The target was a peptidoglycan-binding protein: MATVKFFLGIVCLALAGSDSLPGGDSINLRQDPALADRKRLLQVAEKELGVRERSGKNDGPRVAGYLSYVNVPEGSAWCAAFVSWVFGQAGYPVPRTAWSPALFPLSKRTKDIRPGIVFGIYFSHLKRIAHCGFAERSDGDWLITIEGNTNPAGSREGDGVYRKRRHLKAVKYFADWAKRKGVEDEN

The starting binder was a nanobody, numbered sequentially along its chain: QVQLVESGGGVVQPGRSLRLSCAASGFIFSPELMGWYRQAPGKQRELVASIDDDGGSTNYADSVKGRFTISRDNSKNTMYLQMNSLKPEDTAVYYCARIFYKSEGPPSPEYYWGQGTQVTVSS

A model of the two together, with the target as the first chain:
């Protein structure tokens, strides 16, 4: 049995010794300047693991908090609200939406799976993205995720915040919202 | 507080045009699904048109295709409905809606509604 772990986030700790070389800078940090921000997003999401709906009807105090952040009532589908809330807690003013397709504008789409990027699942009968969450890492053909729950047609697994495994072929889009965090507070 | 305020309704003769506007506040408008609905006397409220966050995906009721155009200006937090070739059967109260869902599974839309604007088409 082989668990293949993709090397997306190379360790940046060695940079302290090489900061004197502008052209020889640690390529991994220049290729992913938001690595620390991506890890912060996952840390926020991880603290929510174990949140459960009170009655299975998209309810409960924490779920209501996610929904309030995006201005929809308790009882609404909340996967996009959860993603939005996590970004808000990590200091990003956007994304902030109840509408999961809006998490995947062309300008944010990527094929690079990195910690803290957003994934989306396309539902053909709805003809849209209808579920989303955070990618933590790849593990072979599988994506390890942290997701706020929805309840797609007949599924009961959508009652909380879970770490899950999803086959990469089930994912339609990835979006990278963390890239702009490094320029917060420009003035 | 989510607020949606319609304007542009009125009384017009058949064949004429009207443009409805919906000014939105109390939420971030640009990433949200929006729509126009209408309700004629004694009838159920029905979808007229919907528009996705970037304006690229629209949906129309069959009865208005080719005559009505939905659009949005995210910089002004405003949605529009251009209604051309109006017919007496278009007479209704028109409502702006922010559309969201109770479930990611079977479609179960929910709404924030505006107060509505009357459109009357009569000779």
């Amino acid at each position: 049995m082989a668990t293949v772990k993709f090397f997306l986030g190379i360790v940046c700790l060695a940079l302290a010794g090489s900061d004197s070389l502008p052209g020889g800078d640690s390529i991994n940090l220049r290729q992913d300047p938001a690595l620390a921000d991506r890890k912060r997003l996952l840390q926020v999401a991880e603290k929510e693991l174990g949140v459960r709906e009170r009655s299975g009807k998209n309810d409960g105090p924490r779920v209501a908090g996610y929904l309030s952040y995006v201005n929809v009532p308790e009882g609404s589908a909340w996967c996009a609200a959860f993603v939005s809330w996590v970004f808000g807690q990590a200091g990003y003013p956007v994304p902030r939406t109840a509408w999961s397709p809006a998490l995947f504008p062309l300008s944010k789409r990527t094929k690079d799976i990195r910690p803290g990027i957003v994934f989306g699942i396309y539902f053909s009968h709805l003809k849209r993205i209808a579920h989303c969450g955070f990618a933590e890492r790849s593990d072979g053909d599988w994506l390890i995720t942290i997701e706020g729950n929805t309840n797609p047609a007949g599924s009961r697994e959508g009652d909380g915040v879970y770490r899950k495994r999803r086959h990469l072929k089930a994912v339609k889009y990835f979006a990278d919202w963390a890239k702009r965090k490094g320029v917060e507070d420009e003035n | 507080q989510v607020q949606l305020v319609e304007s542009g309704g009125g009384v017009v003769q058949p064949g004429r045009s009207l443009r409805l506007s919906c000014a939105a506040s109390g939420f971030i408008f640009s990433p949200e699904l929006m729509g126009w609905y209408r309700q004629a006397p004694g009838k159920q409220r029905e979808l007229v048109a919907s528009i996705d966050d970037d304006g690229g995906s629209t949906n129309y009721a069959d009865s208005v295709k080719g005559r009505f155009t939905i659009s949005r200006d995210n910089s002004k937090n405003t949605m529009y409905l251009q209604m051309n070739s109006l017919k007496p059967e278009d007479t209704a109260v028109y409502y702006c809606a922010r559309i969201f869902y109770k479930s990611e599974g079977p479609p179960s839309p929910e709404y924030y509604w505006g107060q509505g604007t009357q459109v009357t088409v009569s000779s």

All structures and binding outcomes were computed from predicted complexes, not measured.

The first design made the change E104H in the binder's CDR3, where the glutamate lay against target A77, C79 and A130. The variant showed far poorer predicted binding than the start, which remained the running best. No reliable complex was obtained, possibly because a rigid ring fitted this site less well than a flexible chain.

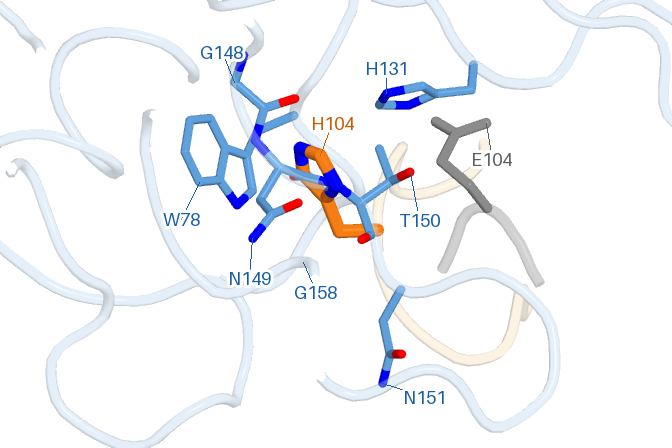
E104H laid onto the earlier pose near target W78, H131 and N149, with the old side chain gray, the new one orange and target residues blue. The close-ups each come from a single predicted structure, whose polar contacts are dashed; the description keeps to bonds found in a majority of the models.

P107V replaced a CDR3 proline that rested on target L126. The predicted effect was that binding became neither stronger nor weaker, and the change was not kept. The valine had no stable contact, but binder E104 gained a hydrogen bond to the target C79 backbone, which may have offset the loss.

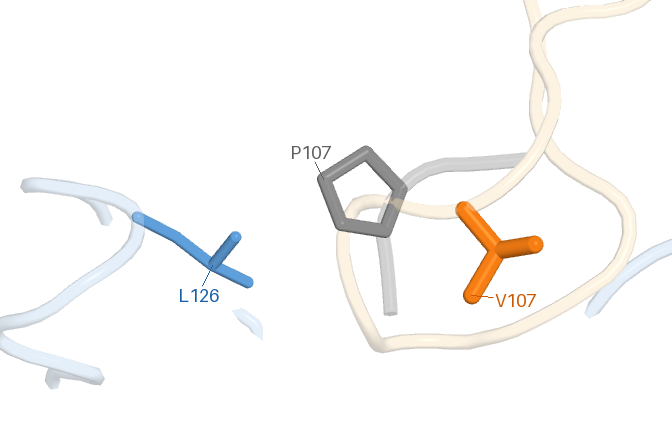
P107V beside target L126.

The binder was next changed by P31Y, D52V, D53F and K102Q. In CDR1, P31 touched target T97; in CDR2, D52 hydrogen-bonded to target W99 and D53 met A102; and in CDR3, the K102 backbone bonded to target N58 and A77. A large predicted impairment followed. The design had no dependable pose, and no single change could be blamed.

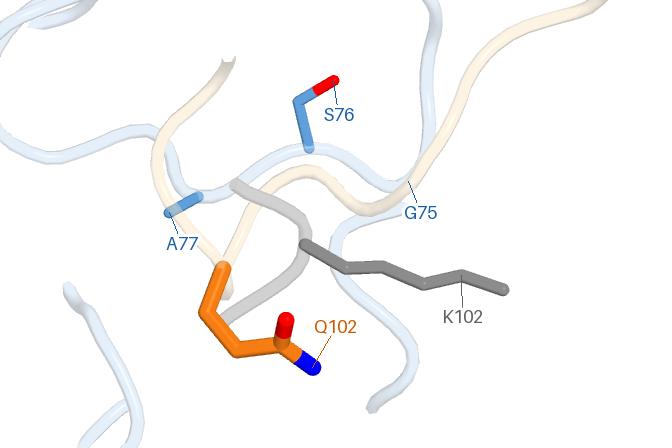
K102Q laid onto the earlier pose near target G75, S76 and A77.

R98H altered a CDR3 arginine that hydrogen-bonded to the backbone of target V70 and N71. This variant showed much poorer computed binding and could not be placed with confidence. Histidine was probably too short to donate the same bonds to this target loop.

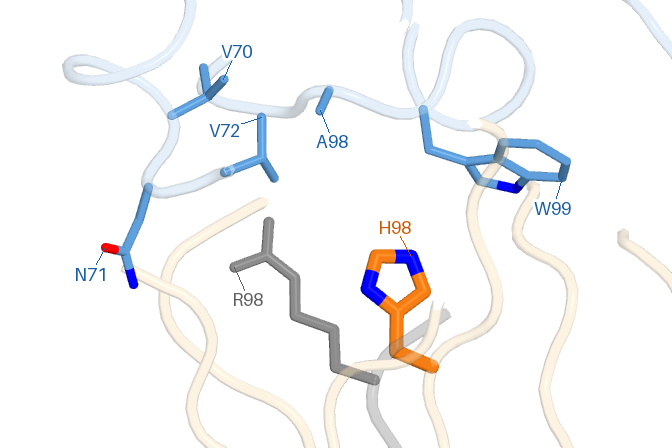
R98H with target V70, N71 and V72.

P31A replaced the CDR1 proline that lay against target T97 and made a backbone hydrogen bond to it. The predicted effect was far stronger binding, and the design became the running best. Alanine kept the bond but not the packing, while binder D53 gained contact with target W99. Removing the proline ring may have let the loop settle more favorably.

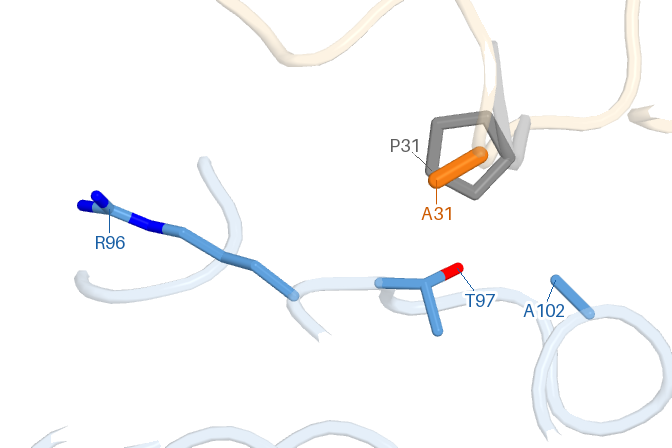
P31A with target R96, T97 and A102.

The same position was then changed by A31F, replacing an alanine whose only contact was the backbone bond to target T97. Predicted binding was enhanced, and F31 was carried forward. The bond persisted, and the ring packed against target V94, P95, R96, T97, A102 and W177, probably burying a largely nonpolar patch beyond alanine's reach. Binder D52 also regained its bond to target W99, and binder F100 and Y112 their contacts with target S76 and V72, respectively.

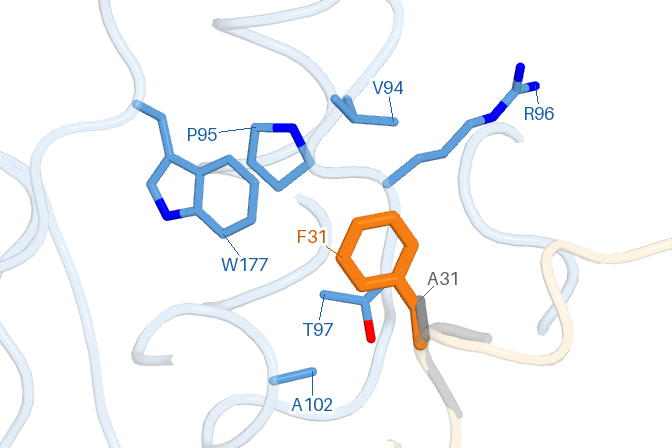
A31F among target V94, P95, R96, T97, A102 and W177.

P106S altered a CDR3 proline with no lasting target contact. The variant showed far poorer predicted binding than the running best and gave no reliable pose. Direct contacts did not explain the result.

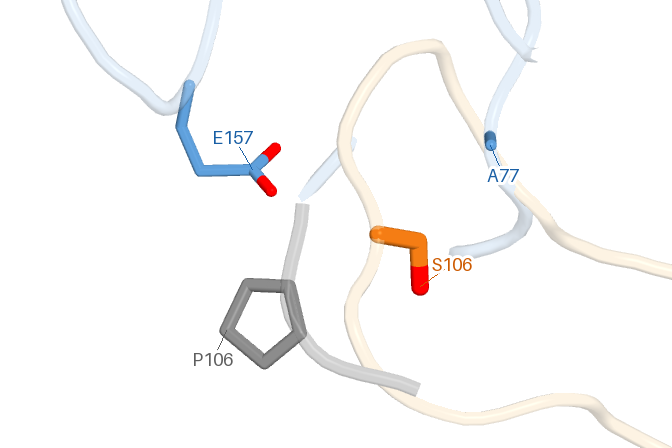
P106S laid onto the earlier pose near target A77 and E157.

S103M replaced a CDR3 serine that hydrogen-bonded to target E157. The expected effect was much weaker binding. Methionine lay against target A77 instead, and this nonpolar contact apparently did not make up for the lost bond to the acidic residue.

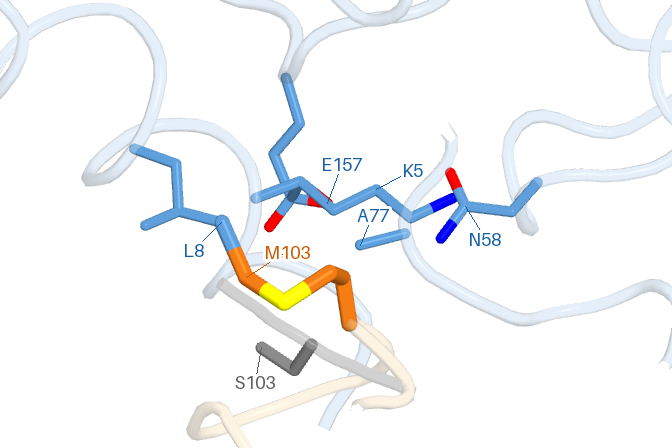
S103M with target N58, A77 and E157.

The binder was changed by I28E, L33V, D53F and K102Y together. In CDR1, I28 touched target R96 and L33 touched W99, while binder D53 met target W99 and A102 and the K102 backbone bonded to target N58. Modelled binding was severely impaired. No credible complex emerged; reduced hydrophobic packing by CDR1 was one possible cause, but the changes could not be separated.

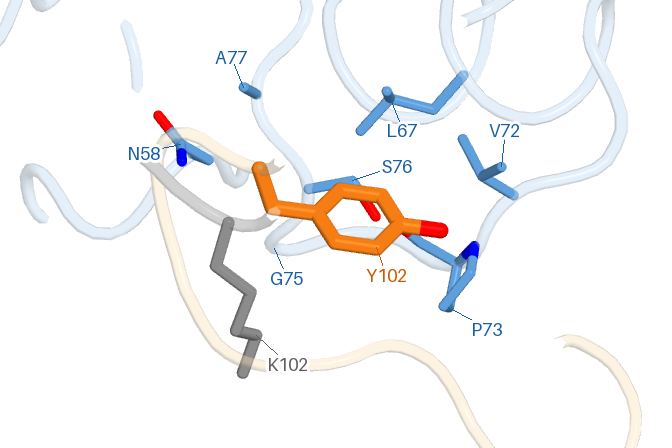
K102Y laid onto the earlier pose near target N58, G75, S76 and A77.

Another design combined I28W, E32L, L33Y and R98G. Binder I28 and L33 rested on target R96 and W99, binder E32 hydrogen-bonded to target T97 and the A98 backbone, and binder R98 held the backbone of target V70 and N71. The variant showed far poorer predicted binding, and its placement was uncertain. Neither leucine nor glycine can form side-chain hydrogen bonds, although the bulky new rings could also have contributed.

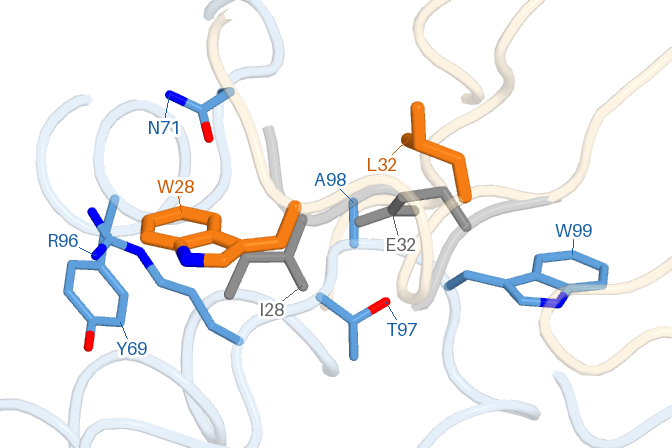
I28W and E32L laid onto the earlier pose near target R96, T97 and A98.

D52I replaced the CDR2 aspartate that both touched and hydrogen-bonded to target W99. The computed effect was far weaker binding. Isoleucine made no stable contact, and binder E104 shifted from target H131 and N149 to A77. This suggested that the tryptophan favored a hydrogen-bond acceptor here over an extra hydrophobic neighbor.

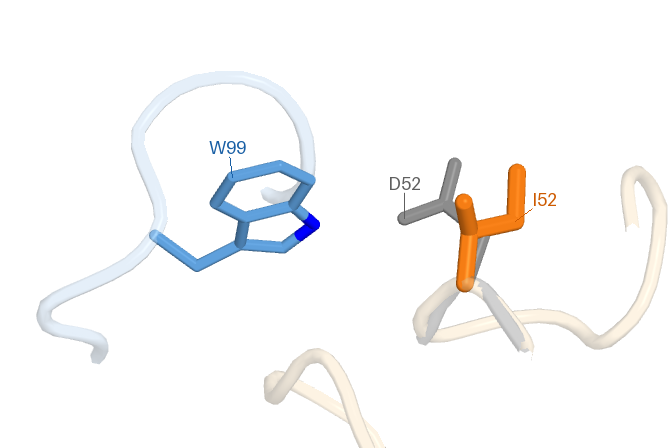
D52I beside target W99.

The binder was changed by L33I, at the CDR1 leucine lying against that same target W99. A large computed impairment followed, with no trustworthy pose. Because the two residues share size and hydrophobicity, shape was the likely cause: isoleucine branches closer to the backbone.

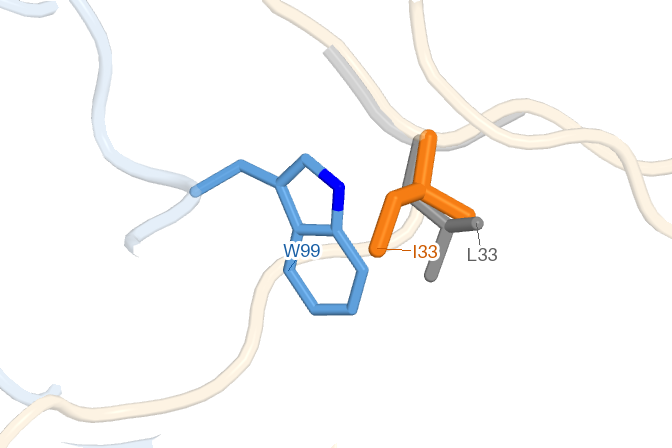
L33I laid onto the earlier pose beside target W99.

I28L, Y101F, E104G and Y111F were made together. Binder I28 touched target R96, Y101 paired backbones with target A77 and lay on W99, and Y111 had no steady partner. In the running best, E104 contacted target C79, H131 and N149 and hydrogen-bonded to H131. The variant showed much poorer predicted binding. L28 and F101 kept the old contacts and F111 still had none, but G104 only grazed target N58 and E157. Binder F31 also lost target R96, and binder D52 and K102 lost their bonds to target W99 and N58. Removing the side chain at 104 was a plausible cause, though not an isolated one.

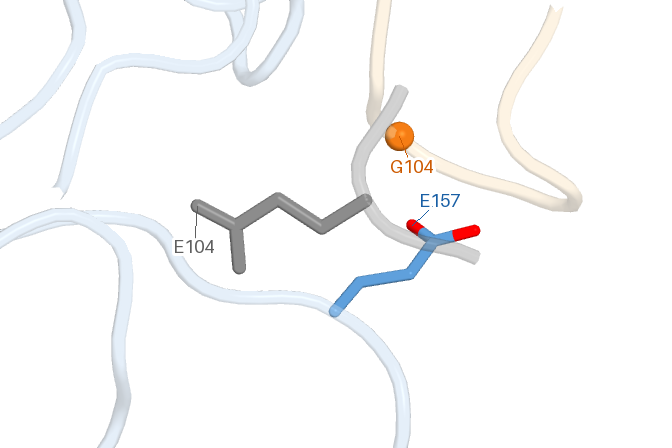
E104G near target E157, with the old binder laid onto the new pose.

K102I altered the CDR3 lysine whose backbone bonded to target N58. The expected effect was far weaker binding, and no reliable complex was found. A backbone bond alone did not explain this, although a branched side chain might have disturbed the loop.

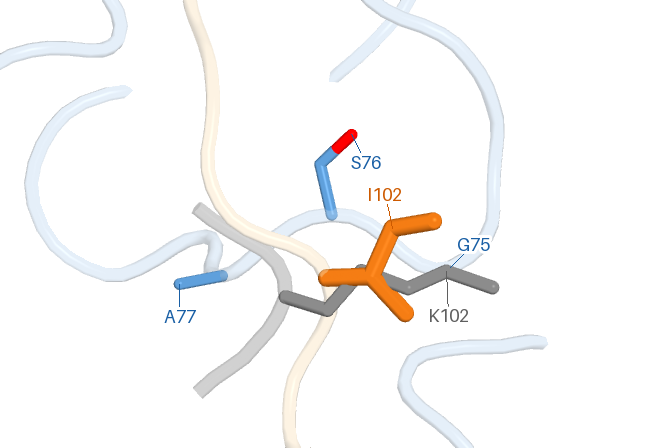
K102I with target G75, S76 and A77.

The binder was changed by Y101H, at the CDR3 tyrosine that paired backbones with target A77 and rested on W99. Predicted binding was heavily impaired, and the pose was uncertain. The smaller, more polar ring probably covered the tryptophan less well than tyrosine or phenylalanine.

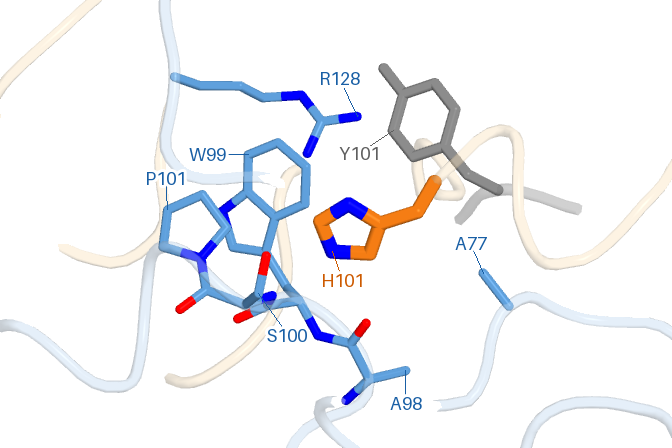
Y101H laid onto the earlier pose near target A77, W99 and R128.

The next design combined I28Q, L33Y, E104V and G105F. Binder I28 touched target R96, L33 touched target W99, E104 met target C79, H131 and N149, and G105 brushed target F123, H125, L126 and E157. The variant showed far poorer computed binding and could not be placed reliably. Lost reach at 104 or crowding at 33 or 105 was possible, but none was tested separately.

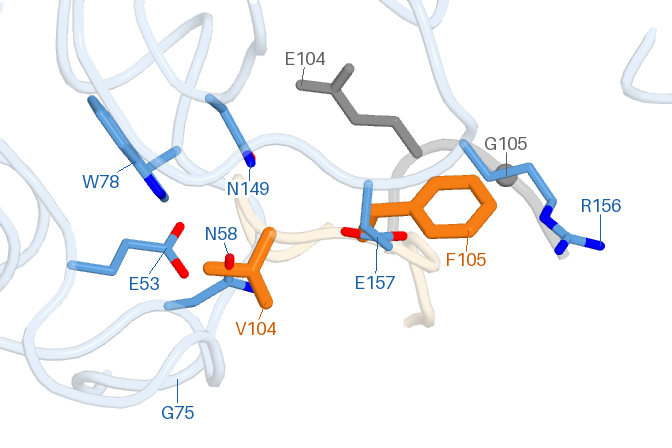
E104V and G105F laid onto the earlier pose near target N58, W78, N149 and E157.

F27Q, L33F, R98F and F100Y came together. Binder F27 lay on target N71, L33 on target W99 and F100 on target V72, P73 and S76, while R98 bonded to the target backbone at V70 and N71. The predicted effect was much weaker binding. No dependable pose resulted. Losing the arginine's bonds would fit the R98H result, but the other changes may also have mattered.

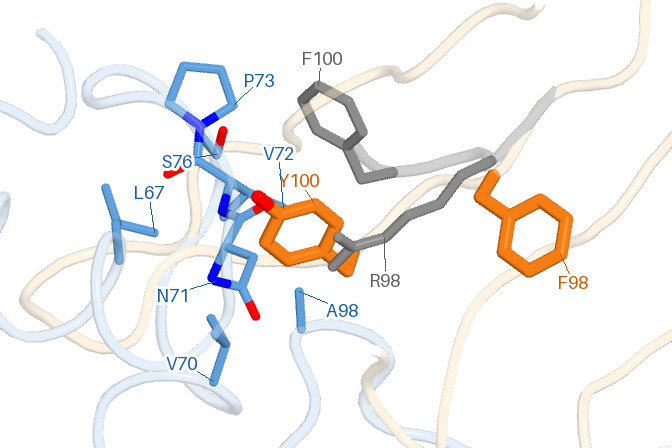
F100Y and R98F laid onto the earlier pose near target V70, N71, V72, P73 and S76.

The binder was changed by D53S and G56S in CDR2 and by E104R and P106S in CDR3. D53 touched target W99 and A102, E104 engaged target C79, H131 and N149, and G56 and P106 had no stable contacts. Predicted binding was enhanced, and all four changes were kept. R104 preserved the glutamate's packing and its bond to target H131, and added a hydrogen bond to the target N149 backbone. S53 only grazed target W99 and A102, S106 brushed target L126 and R128, and S56 had no steady partner. Arginine's reach may have helped, but no change could be credited alone. P106S had been strongly unfavorable by itself, so its effect apparently depended on the other changes or was outweighed by them.

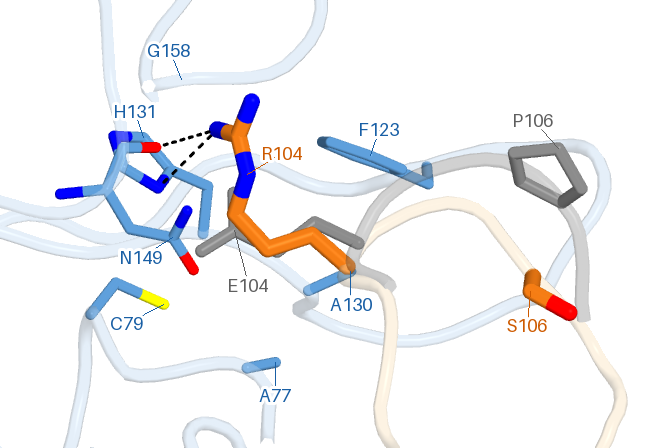
E104R and P106S with target C79, F123, H131 and N149.

This design, carrying P31F, D53S, G56S, E104R and P106S, was the best overall. Its interface was modelled with confidence, and it was predicted to bind far better than the start.

Its sequence was: QVQLVESGGGVVQPGRSLRLSCAASGFIFSFELMGWYRQAPGKQRELVASIDSDGSSTNYADSVKGRFTISRDNSKNTMYLQMNSLKPEDTAVYYCARIFYKSRGSPSPEYYWGQGTQVTVSS

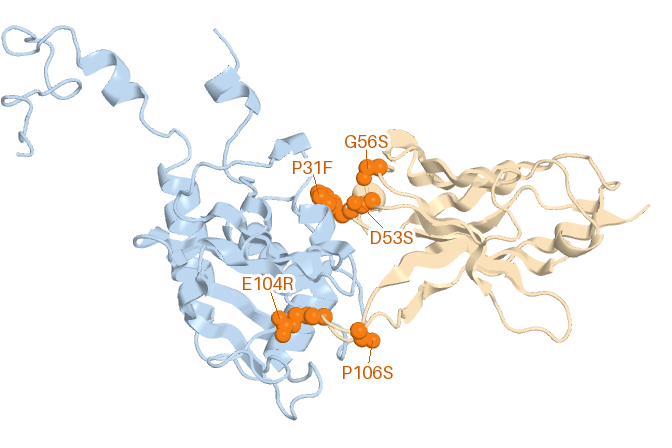
The whole final complex, with the target pale blue, the binder pale orange and side chains that differ from the start as orange spheres.

Against this target, the predictions favored phenylalanine at binder position 31, covering target V94 to T97, A102 and W177. Around target W99, they favored leucine at binder position 33, a hydrogen-bonding aspartate at 52 and a large aromatic ring at 101. They also preferred arginine at binder position 98 for the backbone of target V70 and N71, lysine at 102 and serine at 103. Position 104 appeared to need a long, flexible, polar side chain reaching target H131 and N149, with either charge accommodated. Binder F27, I28, E32, F100 and Y112 supplied further contacts but were never changed alone.

The predictions disfavored histidine at binder positions 98, 101 and 104, isoleucine at 33, 52 and 102, methionine at 103, and P106S on its own. More broadly, they favored adding hydrophobic bulk where the target offered an uncovered nonpolar patch, and avoiding it where it would replace a hydrogen bond.